A leucine in a surface loop, flanked by two more leucines and followed by a methionine, marks this site on a protein-tyrosine-phosphatase from Zetaproteobacteria. A 93-residue minibinder faces it with two helices. All structures and outcomes here are a model's predictions, plausible but unchecked by measurement.

Target: MFMPTPIMMVCAGNICRSPFAEFYMRKALAEKGIEGEVFSRGLLLMPGKRVPEKGLKVALEFGVDMSTHMSQALLAPDMDRAALVLVMEPDQRQHLMKKRPEHLGKVMLLSQPCGGKVVDDPMGRSEETFRRVYGEIATCVDAWVKRF

Starting binder: MSDEEIDRRYRREIFRLAFRMQDEVRELSDRVGSPRKREIARAAYYQVIQKLYEGLEAIRRISDSERRRAAFRAVKSFLRTAMERLAAFLRRR

In silico complex, binder last:
């Protein structure tokens, strides 16, 4: 199966979870020689936030440098442009589906190939929590990339 | 139901409210003709969401479950009140 492109990663704030999913998938695609665009957005309008230091530090353990990331809110053109939209929680999928039902077929949980578990928000938590959550995201992203 | 599951339910309810009220504020803001009024509303909205995140982060450090639940209710009440005020501001001519 060819990669659906672009892929948009979505969480509530676009601060901790979706930026890691974006950067990690970009890395995984490059390692397999797969061309495609990945970007990320937040459901809440809270632009210009950097990934917190704990997230930056832990992401480096996965070979991912998110130091250039700045949060961006999801806008209607992003939904139109994305070929696949991957969310962290079922409530986020439900929100997008209610707002834009024409996009039903392209909004899925990031964790769908890994059993569909919620990817918890690590913001304000320990480095160990960041490591667990980023590990879960990495596993899910690897499962998606394997399908491409 | 475990404490963690109960806390997750509170967080989910708060974010559901945040998404709904953000949509209402956005629709009202789109109808405002004044770029100045839209900019004021956007700045106020950013402050509300920032305080929401700060509140939710602070709750993680509360060990007593009943105090956490009271704090969740307070955060939800703050969000509702602040966003209702913002919506009212946007409806004024």
């Amino acid at each position: 199966m060819f990669m659906p492109t672009p892929i948009m990663m979505v969480c509530a704030g676009n601060i901790c979870r979706s930026p890691f999913a974006e950067f990690y998938m970009r890395k995984a695609l490059a390692e397999k020689g797969i061309e495609g665009e990945v970007f990320s957005r937040g459901l809440l309008l809270m632009p210009g936030k950097r990934v917190p230091e704990k997230g930056l530090k832990v992401a480096l353990e996965f070979g991912v440098d998110m130091s250039t990331h700045m949060s961006q809110a999801l806008l209607a053109p992003d939904m139109d442009r994305a070929a696949l939209v991957l969310v962290m929680e079922p409530d986020q999928r439900q929100h997008l589906m209610k707002k834009r039902p024409e996009h039903l077929g392209k909004v899925m949980l990031l964790s769908q190939p890994c059993g569909g578990k919620v990817v918890d928000d690590p913001m304000g938590r320990s480095e160990e929590t960041f490591r667990r959550v980023y590990g879960e995201i990495a596993t899910c992203v690897d499962a998606w990339v394997k399908r491409f | 139901m475990s404490d963690e599951e109960i806390d997750r339910r509170y967080r989910r309810e708060i974010f559901r409210l945040a998404f709904r009220m953000q949509d209402e504020v956005r629709e009202l803001s789109d109808r405002v003709g004044s770029p100045r009024k839209r900019e004021i509303a956007r700045a106020a909205y950013y402050q509300v969401i920032q305080k929401l995140y700060e509140g939710l982060e602070a709750i993680r450090r509360i060990s007593d479950s009943e105090r956490r639940r009271a704090a969740f209710r307070a955060v939800k009440s703050f969000l509702r009140t602040a966003m209702e005020r913002l919506a009212a501001f946007l409806r004024r001519r």

That leucine is the target's L44. Each round makes replacements in the best binder so far, the incumbent, and is judged against it. Binder positions from 4 to 27 lie in the first helix, and those from 42 to 60 in the second.

## Round 1: A18S and Y53F

Binder A18 grazes target L44, while Y53 rests against target L44 and M46 and hydrogen-bonds to the G13 backbone. What follows from adding a hydroxyl at 18 and removing one at 53?

Result: Predicted affinity decreases, and the model cannot place the binder reliably. Serine may suit the leucine's surroundings poorly, but neither replacement is tested alone.

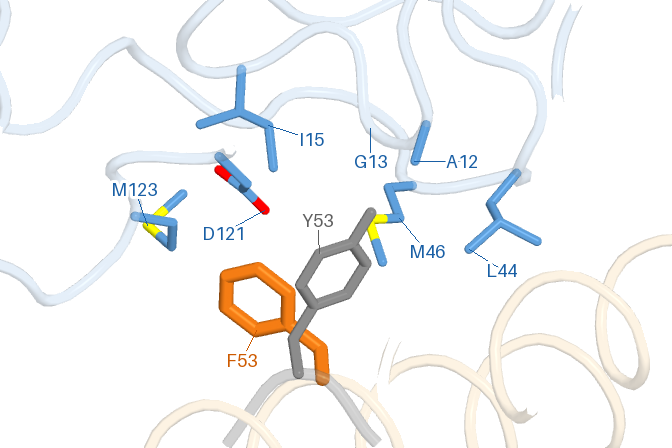
Y53F near target G13, L44 and M46, with the old side chain gray, the new one orange and the target's residues blue. The close-ups each come from a single predicted structure, whose polar contacts are dashed; the text goes by what most predictions agree on, which may be fewer bonds.

## Round 2: E4D and F19Y

Binder E4 sits near the like-charged target D120, and F19 lies against target L43, L44 and H95. How do a shorter acid and a hydroxylated ring fare?

Result: The pair comes out ahead in the prediction and becomes the incumbent. D4 has no lasting target contact, and Y19 meets L43, Q92 and H95, although Y53 loses its backbone bond. Less repulsion or a better fit to the polar Q92 could be responsible.

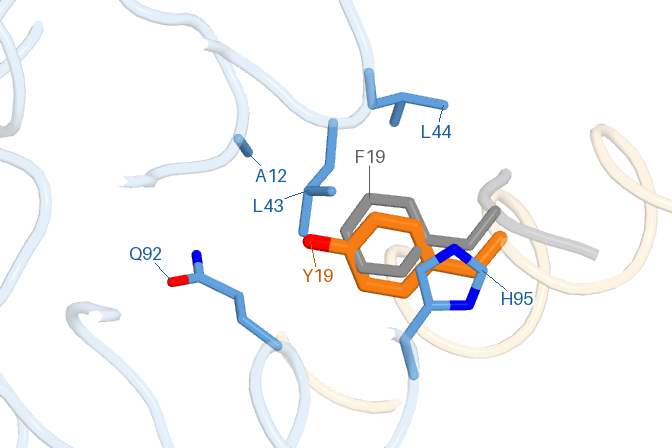
F19Y among target L43, L44, Q92 and H95.

## Round 3: Y45H

Binder Y45 now only brushes target L44. What does a smaller ring do here?

Result: Predicted affinity increases sharply, and H45 is carried forward. Both H45 and binder R42 settle against target L45. Binder Y46 gains a hydrogen bond to target K49, and Y53 regains its bond to G13. Histidine probably lets the whole second helix seat better along the loop.

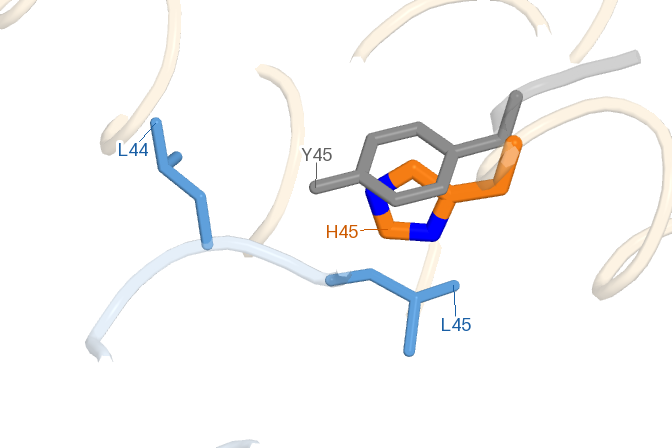
Y45H beside target L44 and L45.

## Round 4: R16Y, Q22E, D23Y and Y53D

Binder R16 and D23 form salt bridges with target D91 and K99. Q22 hydrogen-bonds to the backbone of target L43 and L45, and Y53 covers L44, M46 and M123. What happens when these charges are rearranged?

Result: The variant falls far behind in the prediction, with no trustworthy placement. The tyrosines cannot form salt bridges, and the new acids would face a largely nonpolar loop; either could be costly.

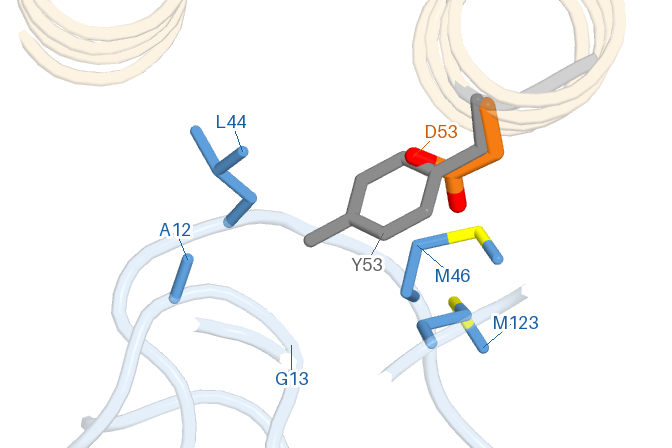
Y53D near target L44, M46 and M123, with the variant laid onto the earlier design's pose.

## Round 5: R12G

Binder R12 leans on target D91. Does its side chain matter?

Result: Predicted affinity is essentially unchanged, and the incumbent stays. G12 makes no stable contact, and binder D23 loses a hydrogen bond to target H95. R12 appears dispensable, perhaps because R16 already pairs with D91.

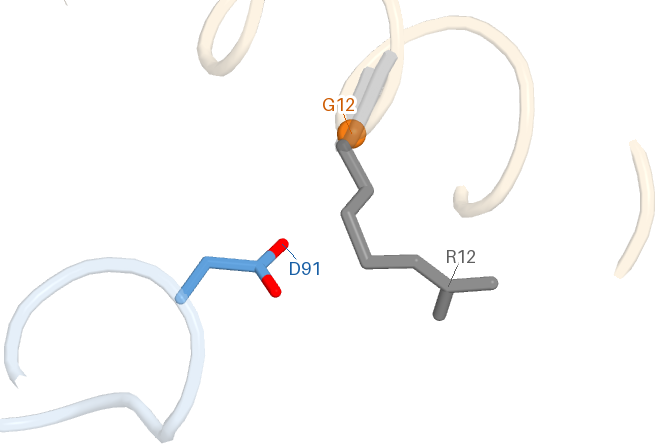
R12G opposite target D91.

## Round 6: Q50D and E57I

Binder Q50 contacts target M46, and E57 skims target M123 and G124. What do an acid at 50 and a hydrophobe at 57 bring?

Result: The variant performs level with the incumbent in silico and is not adopted. D50 forms a salt bridge with target K49, and I57 rests on M123 and G124. Binder Y53 slips off L44 and M123, which may cancel those gains.

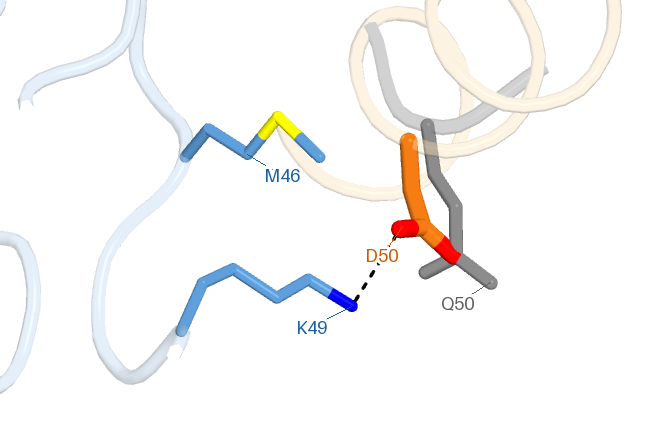
Q50D near target M46 and K49.

## Round 7: R11T, R12H, Y53K and E57Q

Binder R11 pairs with target D121 and R12 touches D91, while Y53 and E57 face target M123. How does this set of polar replacements fare?

Result: It is computed to be strongly unfavorable. T11 loses the salt bridge, H12 hydrogen-bonds to target E89, and Q57 meets M123. K53 retains M46 and M123 but gives up L44 and G13. A charge beside the methionines is a plausible culprit, though it is not isolated.

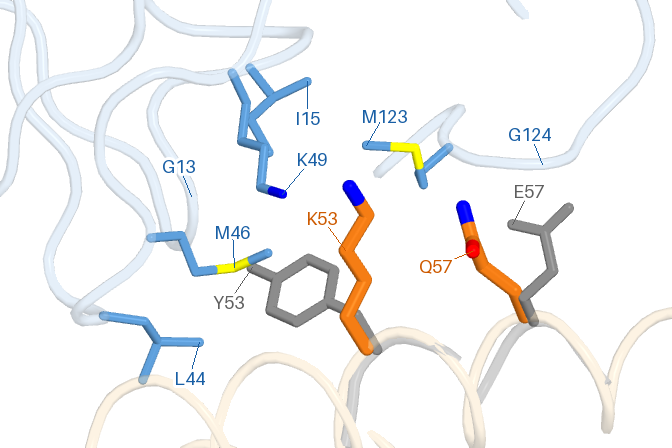
Y53K and E57Q near target L44, M46, M123 and G124.

## Round 8: R8K, I49V, Y53N and R60Y

Binder R8 pairs with target D120, I49 and Y53 cover the L44 loop, and R60 hydrogen-bonds to the target M123 backbone. What comes of three smaller side chains and a ring at 60?

Result: The binder is predicted to bind more weakly. K8 keeps the salt bridge but nears target R132, and V49 keeps the isoleucine's partners. N53 reaches only M46, and Y60 loses the backbone bond. Thinner nonpolar cover over the loop may contribute.

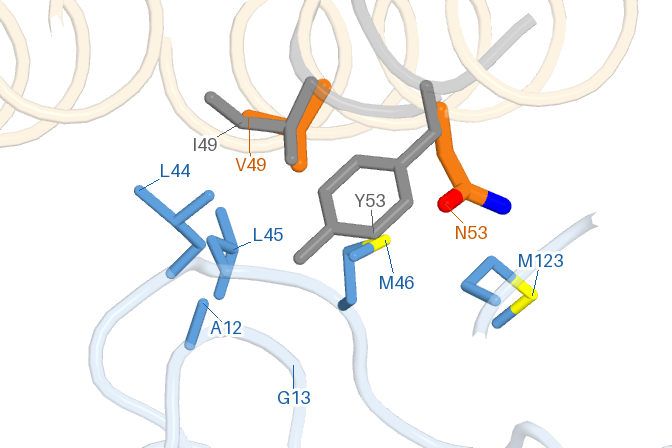
Y53N and I49V facing target L44, L45, M46 and M123.

## Round 9: Q22M, H45Y, I49F and E57L

Binder Q22 bonds to the loop's backbone, H45 touches target L45, I49 spans target L44 through M46, and E57 grazes M123. How does the site respond to more hydrophobic side chains?

Result: The variant underperforms badly in silico. M22 touches L43 and L44 without hydrogen-bonding, F49 reaches only L44, Y45 stays on L45, and L57 meets M123. Added grease apparently cannot replace backbone bonds and a close fit, and the helpful change from round 3 is also undone.

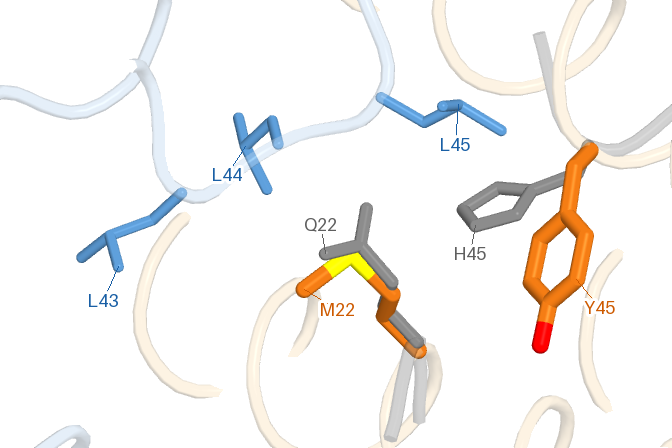
Q22M and H45Y beside target L43, L44 and L45.

## Round 10: R11K, R12Q, R26K and I49T

Binder R11 and R12 meet target D121 and D91, R26 sits near the like-charged K99, and I49 lies on the loop. What happens when all three arginines change and 49 gains a hydroxyl?

Result: Predicted affinity decreases steeply. K11 and K26 make no lasting contact, Q12 just reaches D91, and T49 loses target L45. Since 11 and 12 tolerate replacement in other rounds, suspicion falls on the polar threonine amid nonpolar partners.

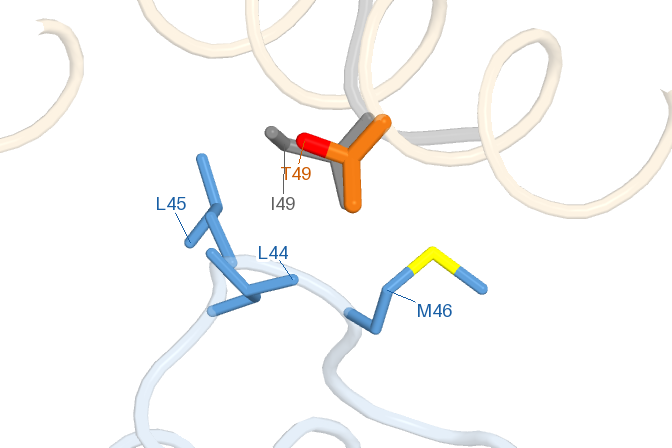
I49T facing target L44, L45 and M46.

## Round 11: Q22R, I49Q, E57R and R60E

Binder Q22 and I49 hold the L44 loop, while E57 and R60 lie by target G124. What is the effect of new polar groups at the first pair and swapped charges at the second?

Result: The combination comes out far behind in the prediction. R22 bonds to the backbone of target G42, L43 and L74, but both it and Q49 lose L44. R57 drifts free, and E60 keeps only G124. Uncovering L44 probably outweighs the new bonds.

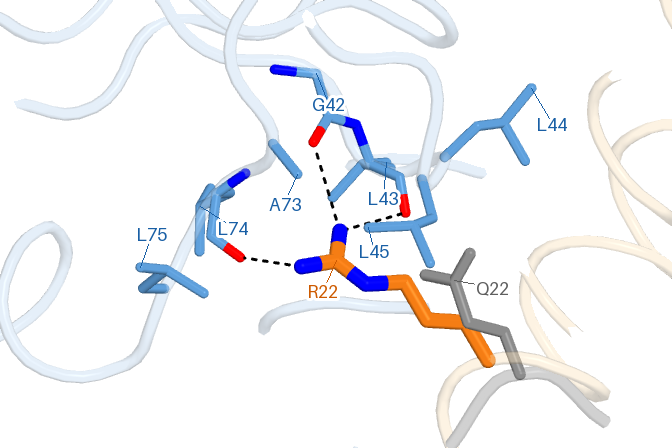
Q22R near target G42, L43, L44 and L74.

## Round 12: L52M

Binder L52 has no consistent contact with the target. What changes with a longer, more flexible side chain?

Result: The change is computed to be neutral and is dropped. M52 brushes target L44, while binder I49 loses target L45. Position 52 seems to lie at the margin of the interface.

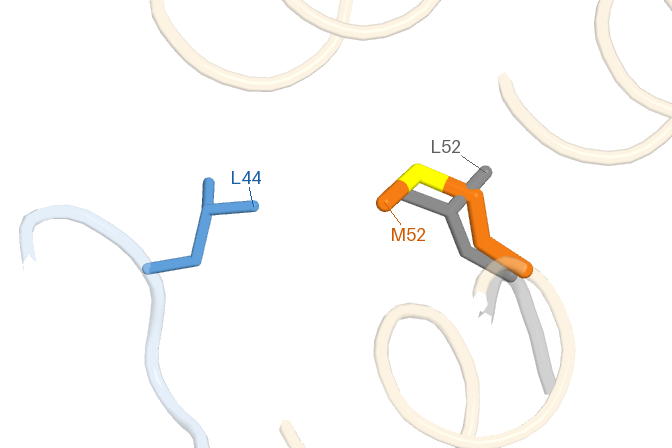
L52M near target L44.

## Round 13: Y46I, I49L, Q50D and S63R

Binder Y46 stretches along target L45, M46, P47 and K49, hydrogen-bonding to the lysine. I49 and Q50 also contact the loop, while S63, in a binder loop, makes no stable contact. How does this reshaped face fare?

Result: It is predicted to bind more tightly, and all four replacements enter the incumbent. I46 sits on L45 and P47, L49 spans L44 through M46, D50 pairs with target K49, and R63 stays clear. Y53 loses its bond to G13. The aliphatic pair may fit the loop better, since D50 brought no net gain in round 6, but the credit cannot be assigned.

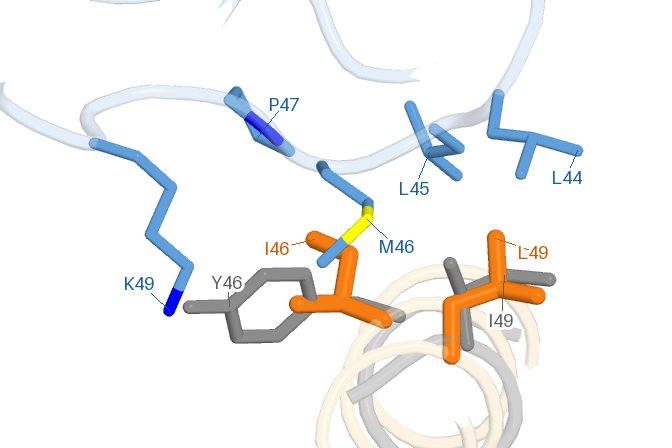
Y46I and I49L along target L44, L45, M46 and P47.

## Round 14: E57D

Binder E57 rests against target G124. Does the acid's length matter?

Result: Predicted affinity holds steady, and E57 stays. D57 only grazes G124, and binder R60 loses a backbone bond to target D121. These peripheral contacts seem to count for little.

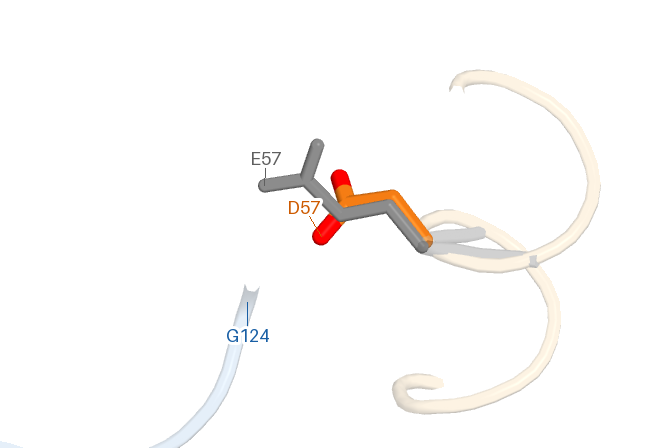
E57D beside target G124.

## Round 15: R11S, R12G, D50G and Y53L

Binder R11 and D50 form salt bridges with target D121 and K49, R12 touches D91, and Y53 covers L44, M46 and M123. What does trimming all four do?

Result: The variant ties in the prediction, leaving the incumbent in place. Both bridges vanish, G12 hardly reaches D91, and L53 keeps only M46. Binder A18 gains L44, and E27 takes over from D23 in pairing with target K99. The lost bridges may be worth little, or these shifts may compensate.

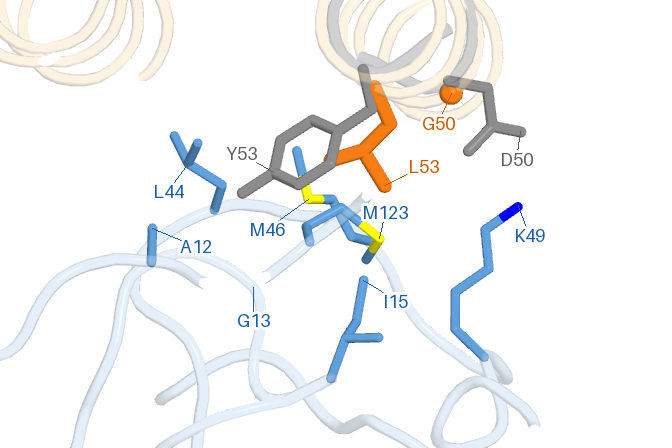
Y53L and D50G near target L44, M46 and K49.

## Round 16: Y53M and E57A

Binder Y53 lies across target L44, M46 and M123, and E57 touches G124. How do methionine and alanine compare?

Result: The pair neither outperforms nor underperforms in silico and is set aside. M53 contacts only M46, and A57 loses touch with the target. Asparagine had the same lone partner in a less favored variant, hinting that nonpolar character matters at 53.

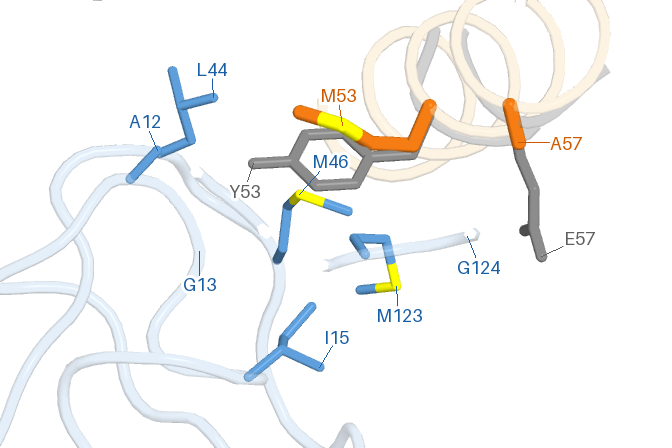
Y53M and E57A near target M46, M123 and G124.

## Round 17: F15A, R16E, Y19N and L49H

Binder F15, Y19 and L49 surround target L44, with F15 also on target A12, and R16 pairs with D91. What follows from smaller or more polar side chains and a reversed charge?

Result: Predicted affinity decreases drastically, and no dependable binding arrangement emerges. The replacements likely dismantle the nonpolar pocket around L44 while setting an acid against D91.

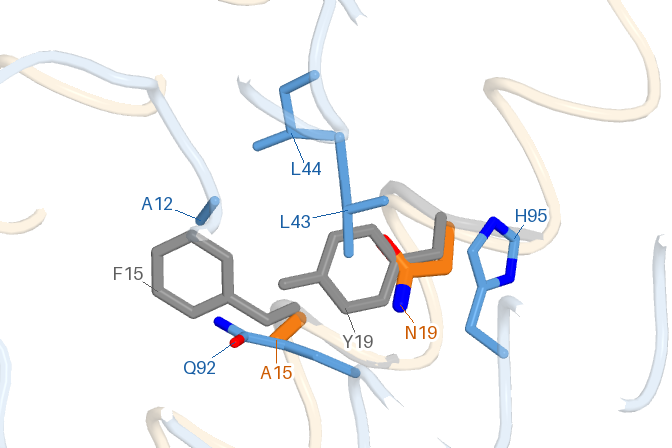
Y19N and F15A near target A12, L44 and H95, with the variant laid onto the earlier design's pose.

## Round 18: F15Y and Y53L

Binder F15 contacts target A12 and L44, and Y53 covers L44, M46 and M123. What happens with tyrosine at 15 and leucine at 53?

Result: The computed outcome is about even, so the incumbent stands. Y15 keeps both partners, L53 meets target M46 and K49, and binder A18 gains L44. Preserving a ring at 15 and a hydrophobe at 53 appears sufficient.

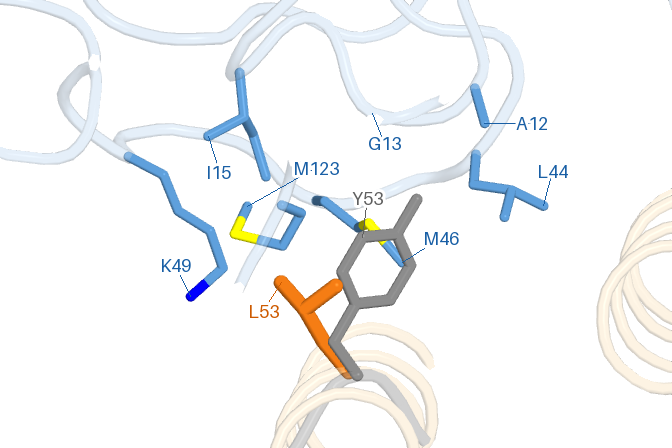
Y53L near target L44, M46 and K49.

## What this target wants

The best design is the round 13 incumbent, carrying E4D, F19Y, Y45H, Y46I, I49L, Q50D and S63R. It comes out far ahead of the start in the prediction, with a confidently modelled interface.

Final binder: MSDDEIDRRYRREIFRLAYRMQDEVRELSDRVGSPRKREIARAAHIQVLDKLYEGLEAIRRIRDSERRRAAFRAVKSFLRTAMERLAAFLRRR

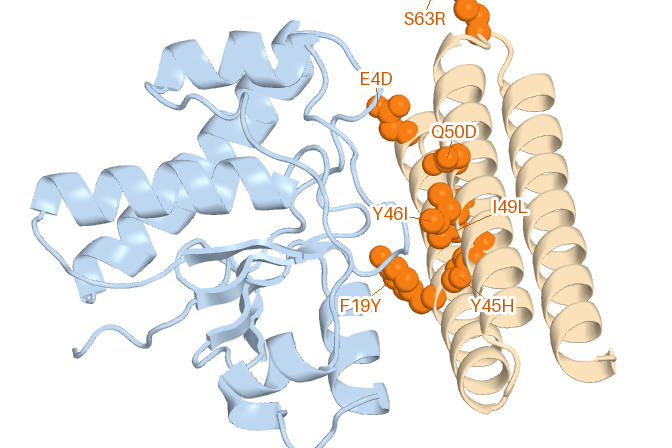
The whole final complex, with the target pale blue, the binder pale orange and the side chains that differ from the start as orange spheres.

The predictions favor a close nonpolar fit around the target's L43 to P47 loop. On the binder, that means aromatic rings at 15 and 19, isoleucine at 46, leucine at 49, and tyrosine, leucine or methionine at 53. Histidine at 45, against target L45, is the only gain traced to a single replacement. Glutamine at 22 bonds to the loop's backbone, and R16 pairs with target D91; every variant changing either falls far behind, though always alongside other replacements.

Binder positions 11, 12, 50, 52 and 57 look tolerant, and extra contacts there bring no clear predicted benefit. The predictions argue against polar or aromatic side chains at 49, charges or asparagine at 53, and stripping the rings from 15 and 19, with the caution that each was tried only in combination.